These proteins pose a problem of mixed chemistry. The target, a glycosyltransferase family 2 protein from Roseburia, offers greasy side chains such as Ile78, Phe88 and Leu106, but charges of both signs surround them: Arg74 and Lys102 on one hand, Asp84, Asp90 and Asp93 on the other. A binder has to cover the grease without stranding or mismatching the charges. The binder here is a small helical protein, and every substitution below is made in it. Nobody has measured binding for these designs: the structures and the effects alike are computed by a prediction model.

Target sequence: MSEKVSVIVSVHNVAPFVAKCIESIGNQEYQNLEIILIDDGSTDNSGEICDVFAKKDNRIRVIHKRNAGVSAARNTGIEACTRDDICFVDGDDYVIPDYVRKLFLLQ

Starting binder, the first reference: QNYGKLSPKGMVKEMIKIAEKMRGATFEESRKALREAMEFFRAQGREELRERAKRILEFLEKGEITPKEAELLAWVLAYKLKKAFRQ

Predicted complex (target, then binder):
Amino acid sequence: MSEKVSVIVSVHNVAPFVAKCIESIGNQEYQNLEIILIDDGSTDNSGEICDVFAKKDNRIRVIHKRNAGVSAARNTGIEACTRDDICFVDGDDYVIPDYVRKLFLLQ
Amino acid sequence: QNYGKLSPKGMVKEMIKIAEKMRGATFEESRKALREAMEFFRAQGREELRERAKRILEFLEKGEITPKEAELLAWVLAYKLKKAFRQ
């Protein structure tokens, strides 16, 4: 499978963690990614950190929205995505190098 | 309490409710929610999605995924359902 995979990241007030999260997604073994960072109304530096990464990696898009909770953030990512294959990641977590390939690309 | 087939929007909403139950869930709560998803897809005539829910449950029971990962995969099922309707 060589199709582009959308990775939706829900981000809200996770500044201490979000850089490692984004790095773990950007460094996946499966590199053909669209990375959608949903900043759910963060009041810390989370949103700015997302913007810095988007400038460094053209696979990354950031959507800033009013805080409405993780389900709303995930739904925003779903509406922004048109790819067949999709993965979700919480912005306070990080993923192993083969996360996209093994657990979500198998459909 | 089970109705006949729901509308496309109704099915997506119900699958999201199941996925929301899995947020912060214990191992046993996650298993129960995945069985609910399986029964939901069976009742809606969506055997392909039922089989996907079954595989998630099997991975969880084998310890190959965590309850948190199972929650995220349940959200993928909601997306697959929504995509099947092109809405």

What happens with p.Glu20Tyr/p.Glu69Asp? In the reference, Glu20 on helix 1 hydrogen-bonds to and packs against the target's Ser71, while Glu69 on helix 4 lightly touches the target's Tyr99.

Prediction: the mutant is predicted to diminish binding strongly, so the reference stays. Tyr20 only grazes Ser71, and Asp69 makes light contact with Tyr99 and Leu103. The lost hydrogen bond may matter, but the pair leaves the blame unassigned.

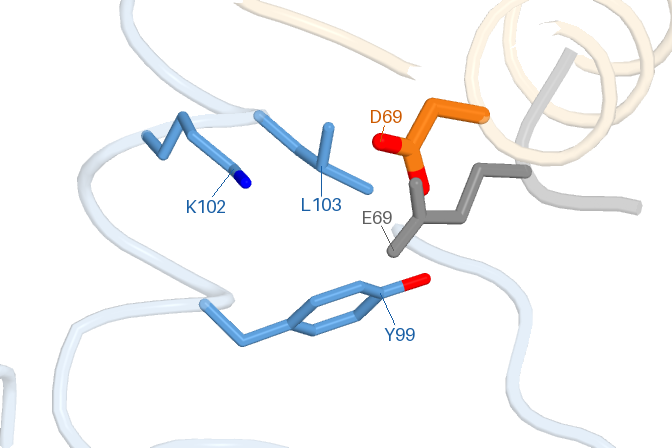
p.Glu69Asp in the binder, old side chain gray and new one orange, near target residues Tyr99, Lys102 and Leu103 in blue. Each close-up shows one of several predicted models, with close polar atoms joined by dashes; the description keeps to bonds found in a majority of the models.

What does p.Glu71Val do? Glu71, on helix 4, forms a salt bridge with the target's Arg74.

Prediction: this single substitution is computed to be strongly unfavorable, and the reference is kept. Val71 is not placed with confidence against the target. Probably the cost is the lost charge pairing, since valine has nothing to offer an arginine.

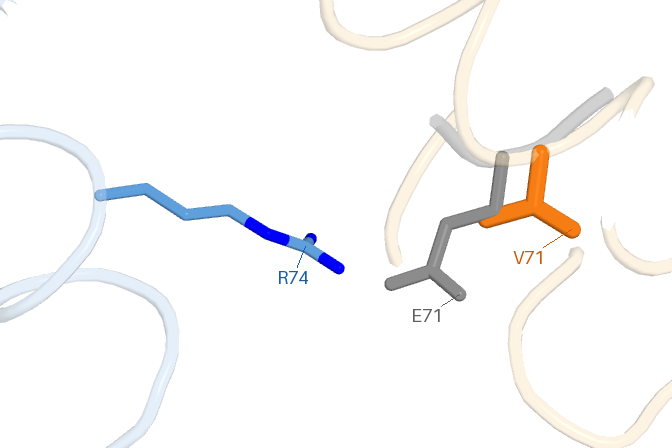
p.Glu71Val in the binder, with the target's Arg74.

How does p.Leu72His fare? Leu72, also on helix 4, packs against the target's Phe88.

Prediction: the substitution is predicted to boost binding, and this mutant becomes the reference. His72 still packs on Phe88 and adds hydrogen bonds to that residue's backbone and to the target's Tyr99. A likely reason is that a polar side chain can satisfy polar neighbors that leucine cannot.

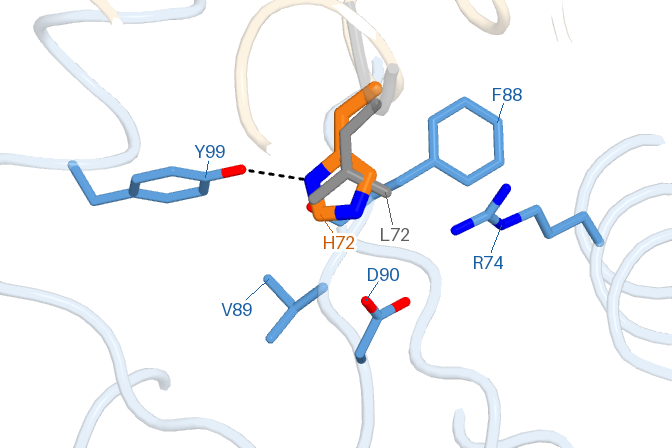
p.Leu72His in the binder, with target residues Arg74, Phe88, Val89, Asp90 and Tyr99.

Does p.Thr26Ser matter? Thr26 lies in a loop and has no steady contact with the target.

Prediction: binding is predicted to be essentially unchanged, and the reference stands. Ser26 has no steady contact either, which fits the flat result.

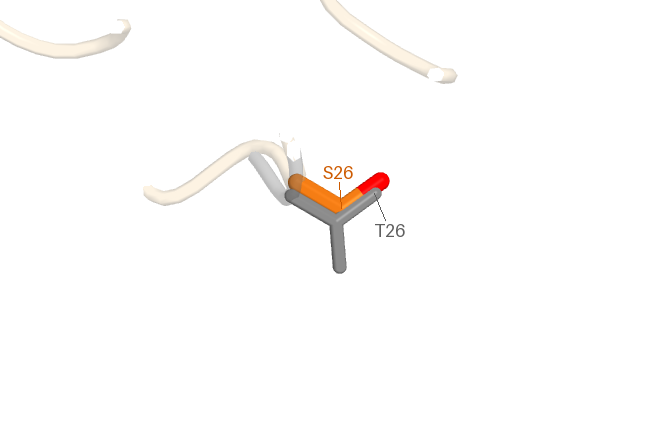
p.Thr26Ser in the binder, with no target residue close enough to be drawn.

What of p.Phe59Tyr/p.Leu85... that is, p.Phe59Tyr/p.Phe85Leu? Phe59, on helix 3, packs on the target's Leu106; Phe85, on helix 4, has no steady target contact.

Prediction: the mutant is predicted to boost binding and becomes the reference. Tyr59 keeps the packing on Leu106, and Leu85 still touches nothing steadily. Elsewhere, the binder's Arg52 gains a hydrogen bond to the backbone of the target's Gln107, while Lys80 loses one to the backbone of Asp84. These contacts do not clearly explain the gain.

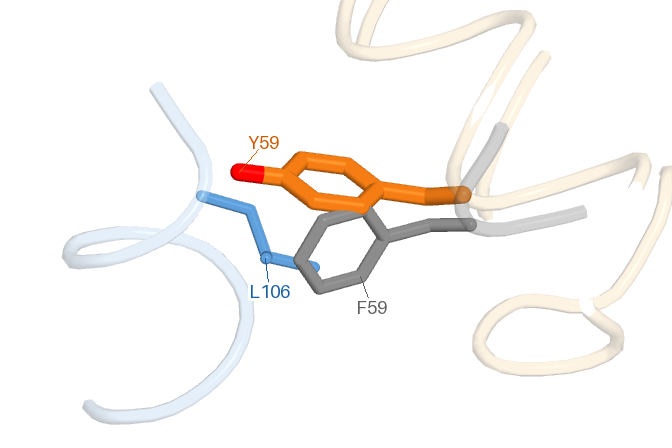
p.Phe59Tyr in the binder, with the target's Leu106.

Can p.Lys68Leu/p.Glu71Asp serve as well? Lys68 forms salt bridges with the target's Asp90 and Asp93. Glu71 pairs with Arg74 but sits near Asp90, a like charge.

Prediction: the mutant is predicted to diminish binding, and the reference remains. Leu68 only brushes the two aspartates, whereas Asp71 retains its salt bridge with Arg74. Losing the lysine's charge is a plausible cause, though the substitutions are not tested apart.

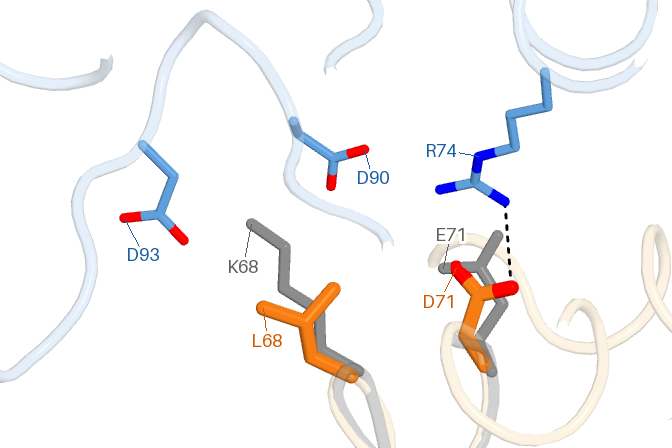
p.Lys68Leu/p.Glu71Asp in the binder, with target residues Arg74, Asp90 and Asp93.

Is the contact made by Arg52 important? In p.Arg52Gln, the residue replaced is on helix 3 and hydrogen-bonds to the backbone of the target's Gln107.

Prediction: binding is predicted to hold about level, so the reference is retained. Gln52 makes no steady target contact. The arginine's hydrogen bond therefore seems to contribute little in the model.

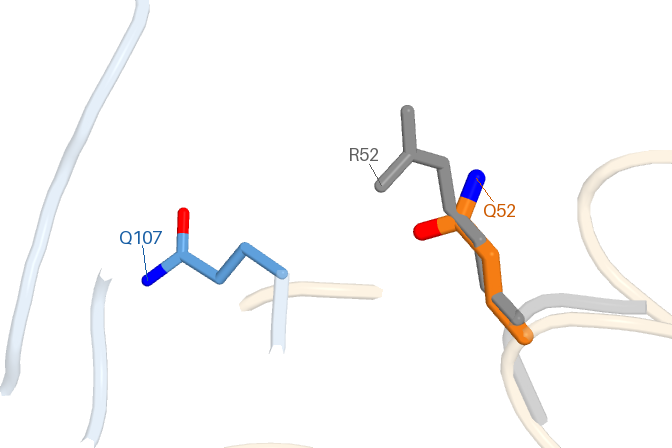
p.Arg52Gln in the binder, with the target's Gln107.

What if Glu71 loses its charge but stays polar, as in p.Glu71Gln/p.Lys82Val? Glu71 has its salt bridge with Arg74 and its like-charge neighbor Asp90; Lys82, further along helix 4, lightly touches the target's Ile78 and Glu79.

Prediction: the mutant is computed to be strongly unfavorable, leaving the reference in place. Gln71 hydrogen-bonds to Arg74, and Val82 packs on Ile78. A neutral side chain probably makes a weaker partner for arginine, but the loss of Lys82 may also contribute.

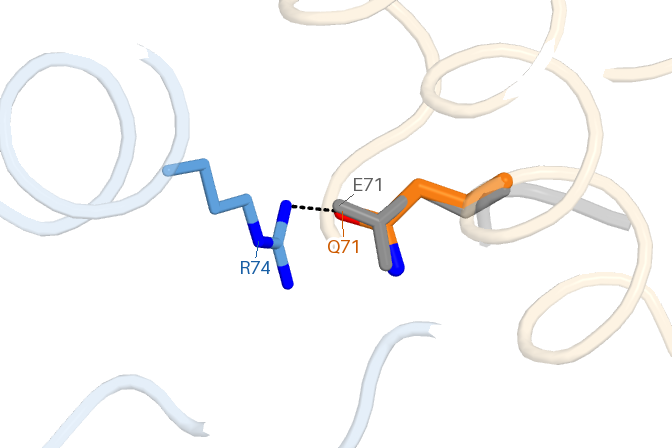
p.Glu71Gln in the binder, with the target's Arg74.

How does p.Ala78Val/p.Tyr79Phe compare? Both residues are on helix 4. Ala78 has no steady target contact; Tyr79 packs on the target's Ile78, Cys81, Asp84 and Ile86 and hydrogen-bonds to the backbone of Arg83.

Prediction: the mutant is predicted to boost binding and is the new reference. Phe79 keeps all the packing but gives up the hydrogen bond. Val78 lightly touches Asn75 and Ile78, and the binder's Lys82 gains a hydrogen bond to Asn75. Perhaps the added greasy surface helps; which substitution matters more is unknown.

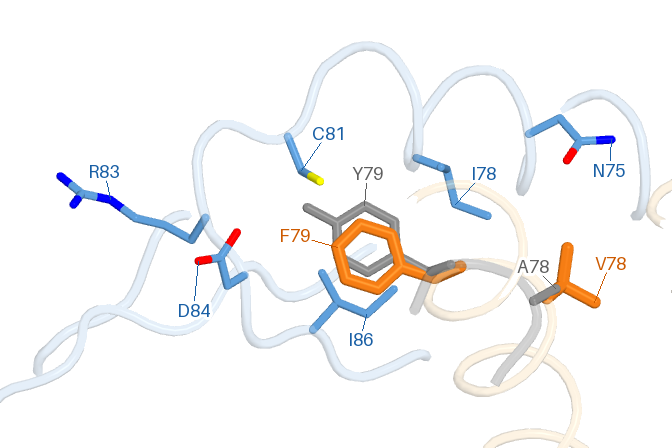
p.Ala78Val/p.Tyr79Phe in the binder, with target residues Asn75, Ile78, Cys81, Arg83, Asp84 and Ile86.

Can a greasy residue replace Glu20, in p.Glu20Ile/p.Lys80Asp? Glu20 hydrogen-bonds to and packs on the target's Ser71, while Lys80, on helix 4, lightly touches Gln107.

Prediction: the mutant is predicted to diminish binding strongly, and the reference is unchanged. Ile20 still packs on Ser71 but cannot hydrogen-bond through its side chain. Asp80 lies lightly against the target's Asp84, another acid. Either change could be costly.

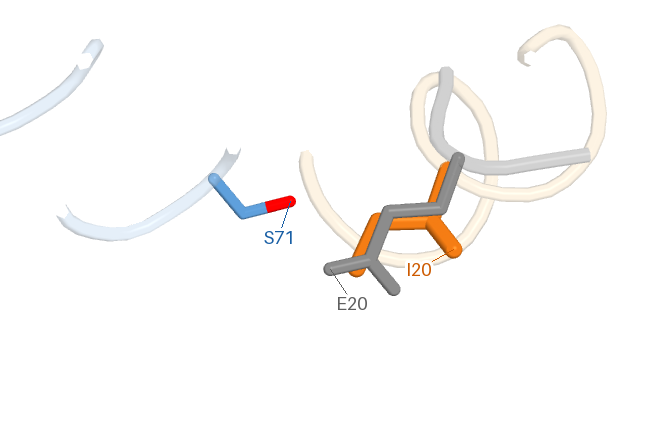
p.Glu20Ile in the binder, with the target's Ser71.

What becomes of the interface in p.Glu20Gln/p.Trp75Asp? Glu20 has the same contacts with Ser71. Trp75, on helix 4, packs on the target's Ser71, Arg74, Asn75, Ile78 and Phe88.

Prediction: this mutant is computed to be strongly unfavorable, and the reference stays. Gln20 has no steady target contact; Asp75 gains a salt bridge with Arg74 but packs only on Phe88. Losing the broad aromatic surface is a likely part of the cost, though the effects are not separated.

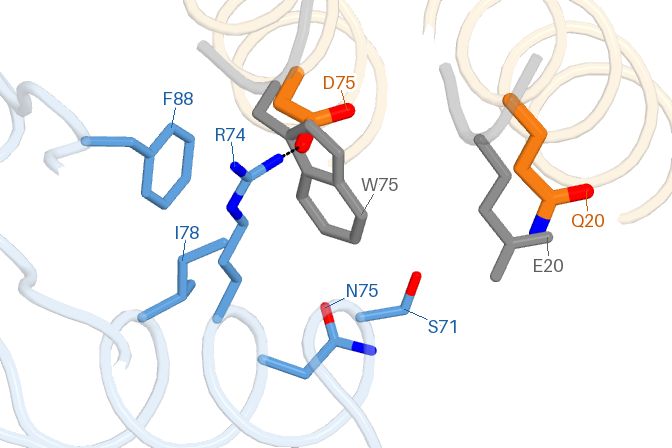
p.Glu20Gln/p.Trp75Asp in the binder, with target residues Ser71, Arg74, Asn75, Ile78 and Phe88.

Does p.Ile65Asp disturb the edge of the site? Ile65, in the loop before helix 4, lightly touches the target's Lys102 and Leu106.

Prediction: little change in binding is predicted, and the reference carries on. Asp65 makes the same light contacts. A side chain this loosely engaged probably has little to lose.

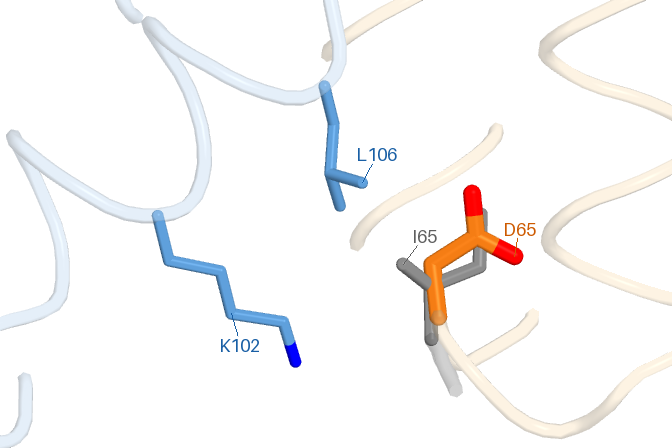
p.Ile65Asp in the binder, with target residues Lys102 and Leu106.

What does p.Ile65Gln/p.Phe79Lys do? Ile65 has those same light contacts, and Phe79 packs on the target's Ile78, Cys81, Asp84 and Ile86.

Prediction: the mutant is predicted to diminish binding, so the reference is not replaced. Gln65 packs on Leu106. Lys79 gains a salt bridge with Asp84 but no longer packs on Cys81, and the backbone hydrogen bond from the binder's Glu64 to Lys102 disappears. Lysine may suit this greasy pocket less well than an aromatic ring.

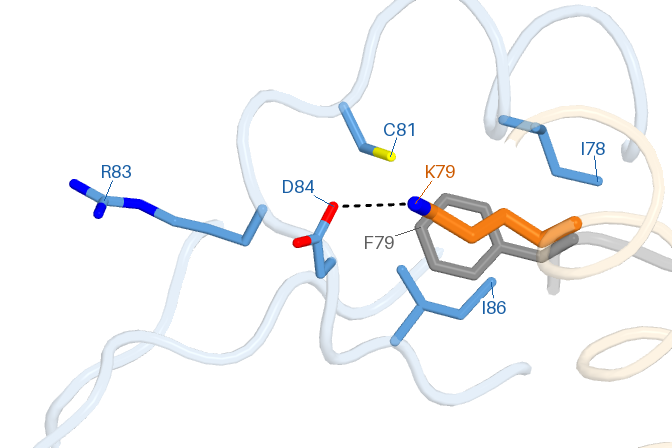
p.Phe79Lys in the binder, with target residues Ile78, Cys81, Arg83, Asp84 and Ile86.

Is histidine special at position 72, or will p.Met15Tyr/p.His72Asn do? Met15, on helix 1, has no steady target contact. His72 packs on Phe88 and hydrogen-bonds to its backbone and to Tyr99.

Prediction: binding is predicted to be roughly unchanged, and the reference holds. Tyr15 remains without steady contact, while Asn72 reproduces every contact of His72. Both are polar, which may be what counts here.

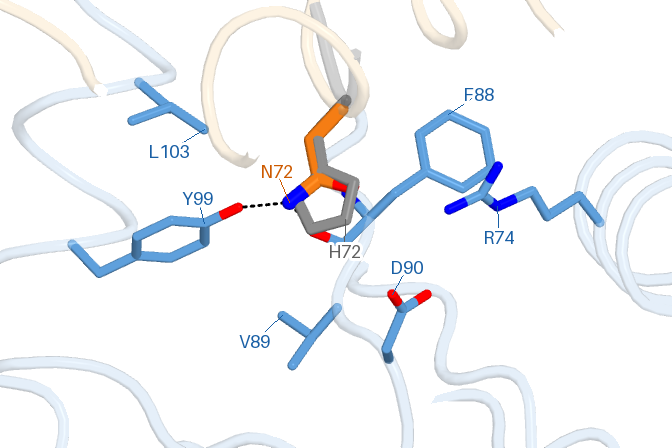
p.His72Asn in the binder, with target residues Arg74, Phe88, Val89, Asp90, Tyr99 and Leu103.

What if the charge at position 71 is reversed, in p.Glu71Lys/p.Phe79Tyr? Glu71 pairs with Arg74 near Asp90; Phe79 has its packing on Ile78, Cys81, Asp84 and Ile86.

Prediction: the mutant is predicted to diminish binding, and the reference is kept. Lys71 forms a salt bridge with Asp90 but now faces Arg74, a like charge. Tyr79 keeps the packing and hydrogen-bonds to the backbone of Arg83. Repulsion at Arg74 is a reasonable suspect, not a proven one.

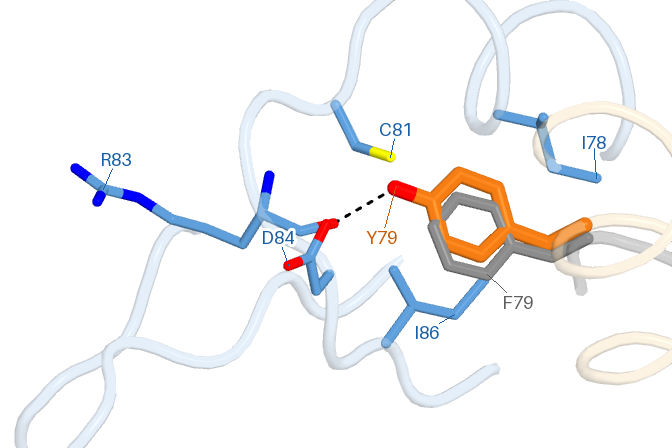
p.Phe79Tyr in the binder, with target residues Ile78, Cys81, Arg83, Asp84 and Ile86.

Does trimming p.Ile16Val matter? Ile16, on helix 1, lightly touches the target's Ser71 and Asn75.

Prediction: binding is predicted to stay about the same, and the reference stands. Val16 makes the same light contacts, as expected for two greasy side chains of similar size.

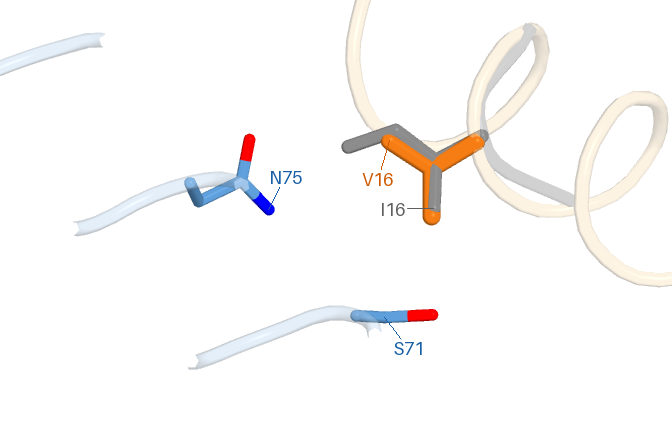
p.Ile16Val in the binder, with target residues Ser71 and Asn75.

The best design overall is therefore the mutant that brought in p.Ala78Val/p.Tyr79Phe, which also carries p.Leu72His and p.Phe59Tyr/p.Phe85Leu. It is predicted to bind far better than the starting binder.

Best binder: QNYGKLSPKGMVKEMIKIAEKMRGATFEESRKALREAMEFFRAQGREELRERAKRILEYLEKGEITPKEAEHLAWVLVFKLKKALRQ

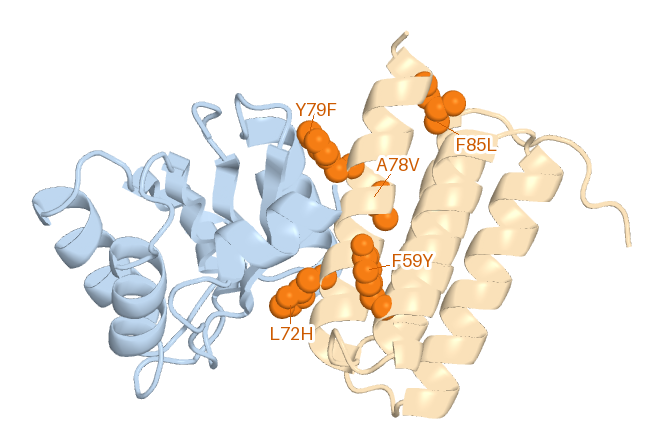
The whole complex, target pale blue and binder pale orange, with side chains that differ from the starting binder as orange spheres.

What, then, does this target want from a binder? The predictions favor helix 4 as the main contact surface, with helix 1 adding a polar contact. At position 71 they favor glutamate, facing the target's Arg74: valine alone is strongly unfavorable, and aspartate, glutamine and lysine all appear in weaker mutants, though each with a second substitution. At position 75 a broad aromatic, tryptophan, covers both greasy and polar neighbors; aspartate fares badly, but only in a pair. Position 72 favors a polar side chain that can also lie on Phe88, with histidine better than leucine and asparagine apparently comparable.

Position 79 seems to want an aromatic ring against Ile78 and Ile86. Phenylalanine is in the best design, but its edge over tyrosine is never isolated. Glutamate at position 20 looks valuable beside Ser71, since every mutant that replaces it is much weaker, again always with a partner change. Lysines at 68, 82 and 83 suit the target's acidic residues, although the evidence for them is thinner.

The predictions advise against removing or reversing the charge that faces Arg74, and against giving up aromatic surface over the greasy patch. Positions with weak or no steady contact, such as 16, 26 and 65, tolerate the single changes tried, so they offer little to gain or lose.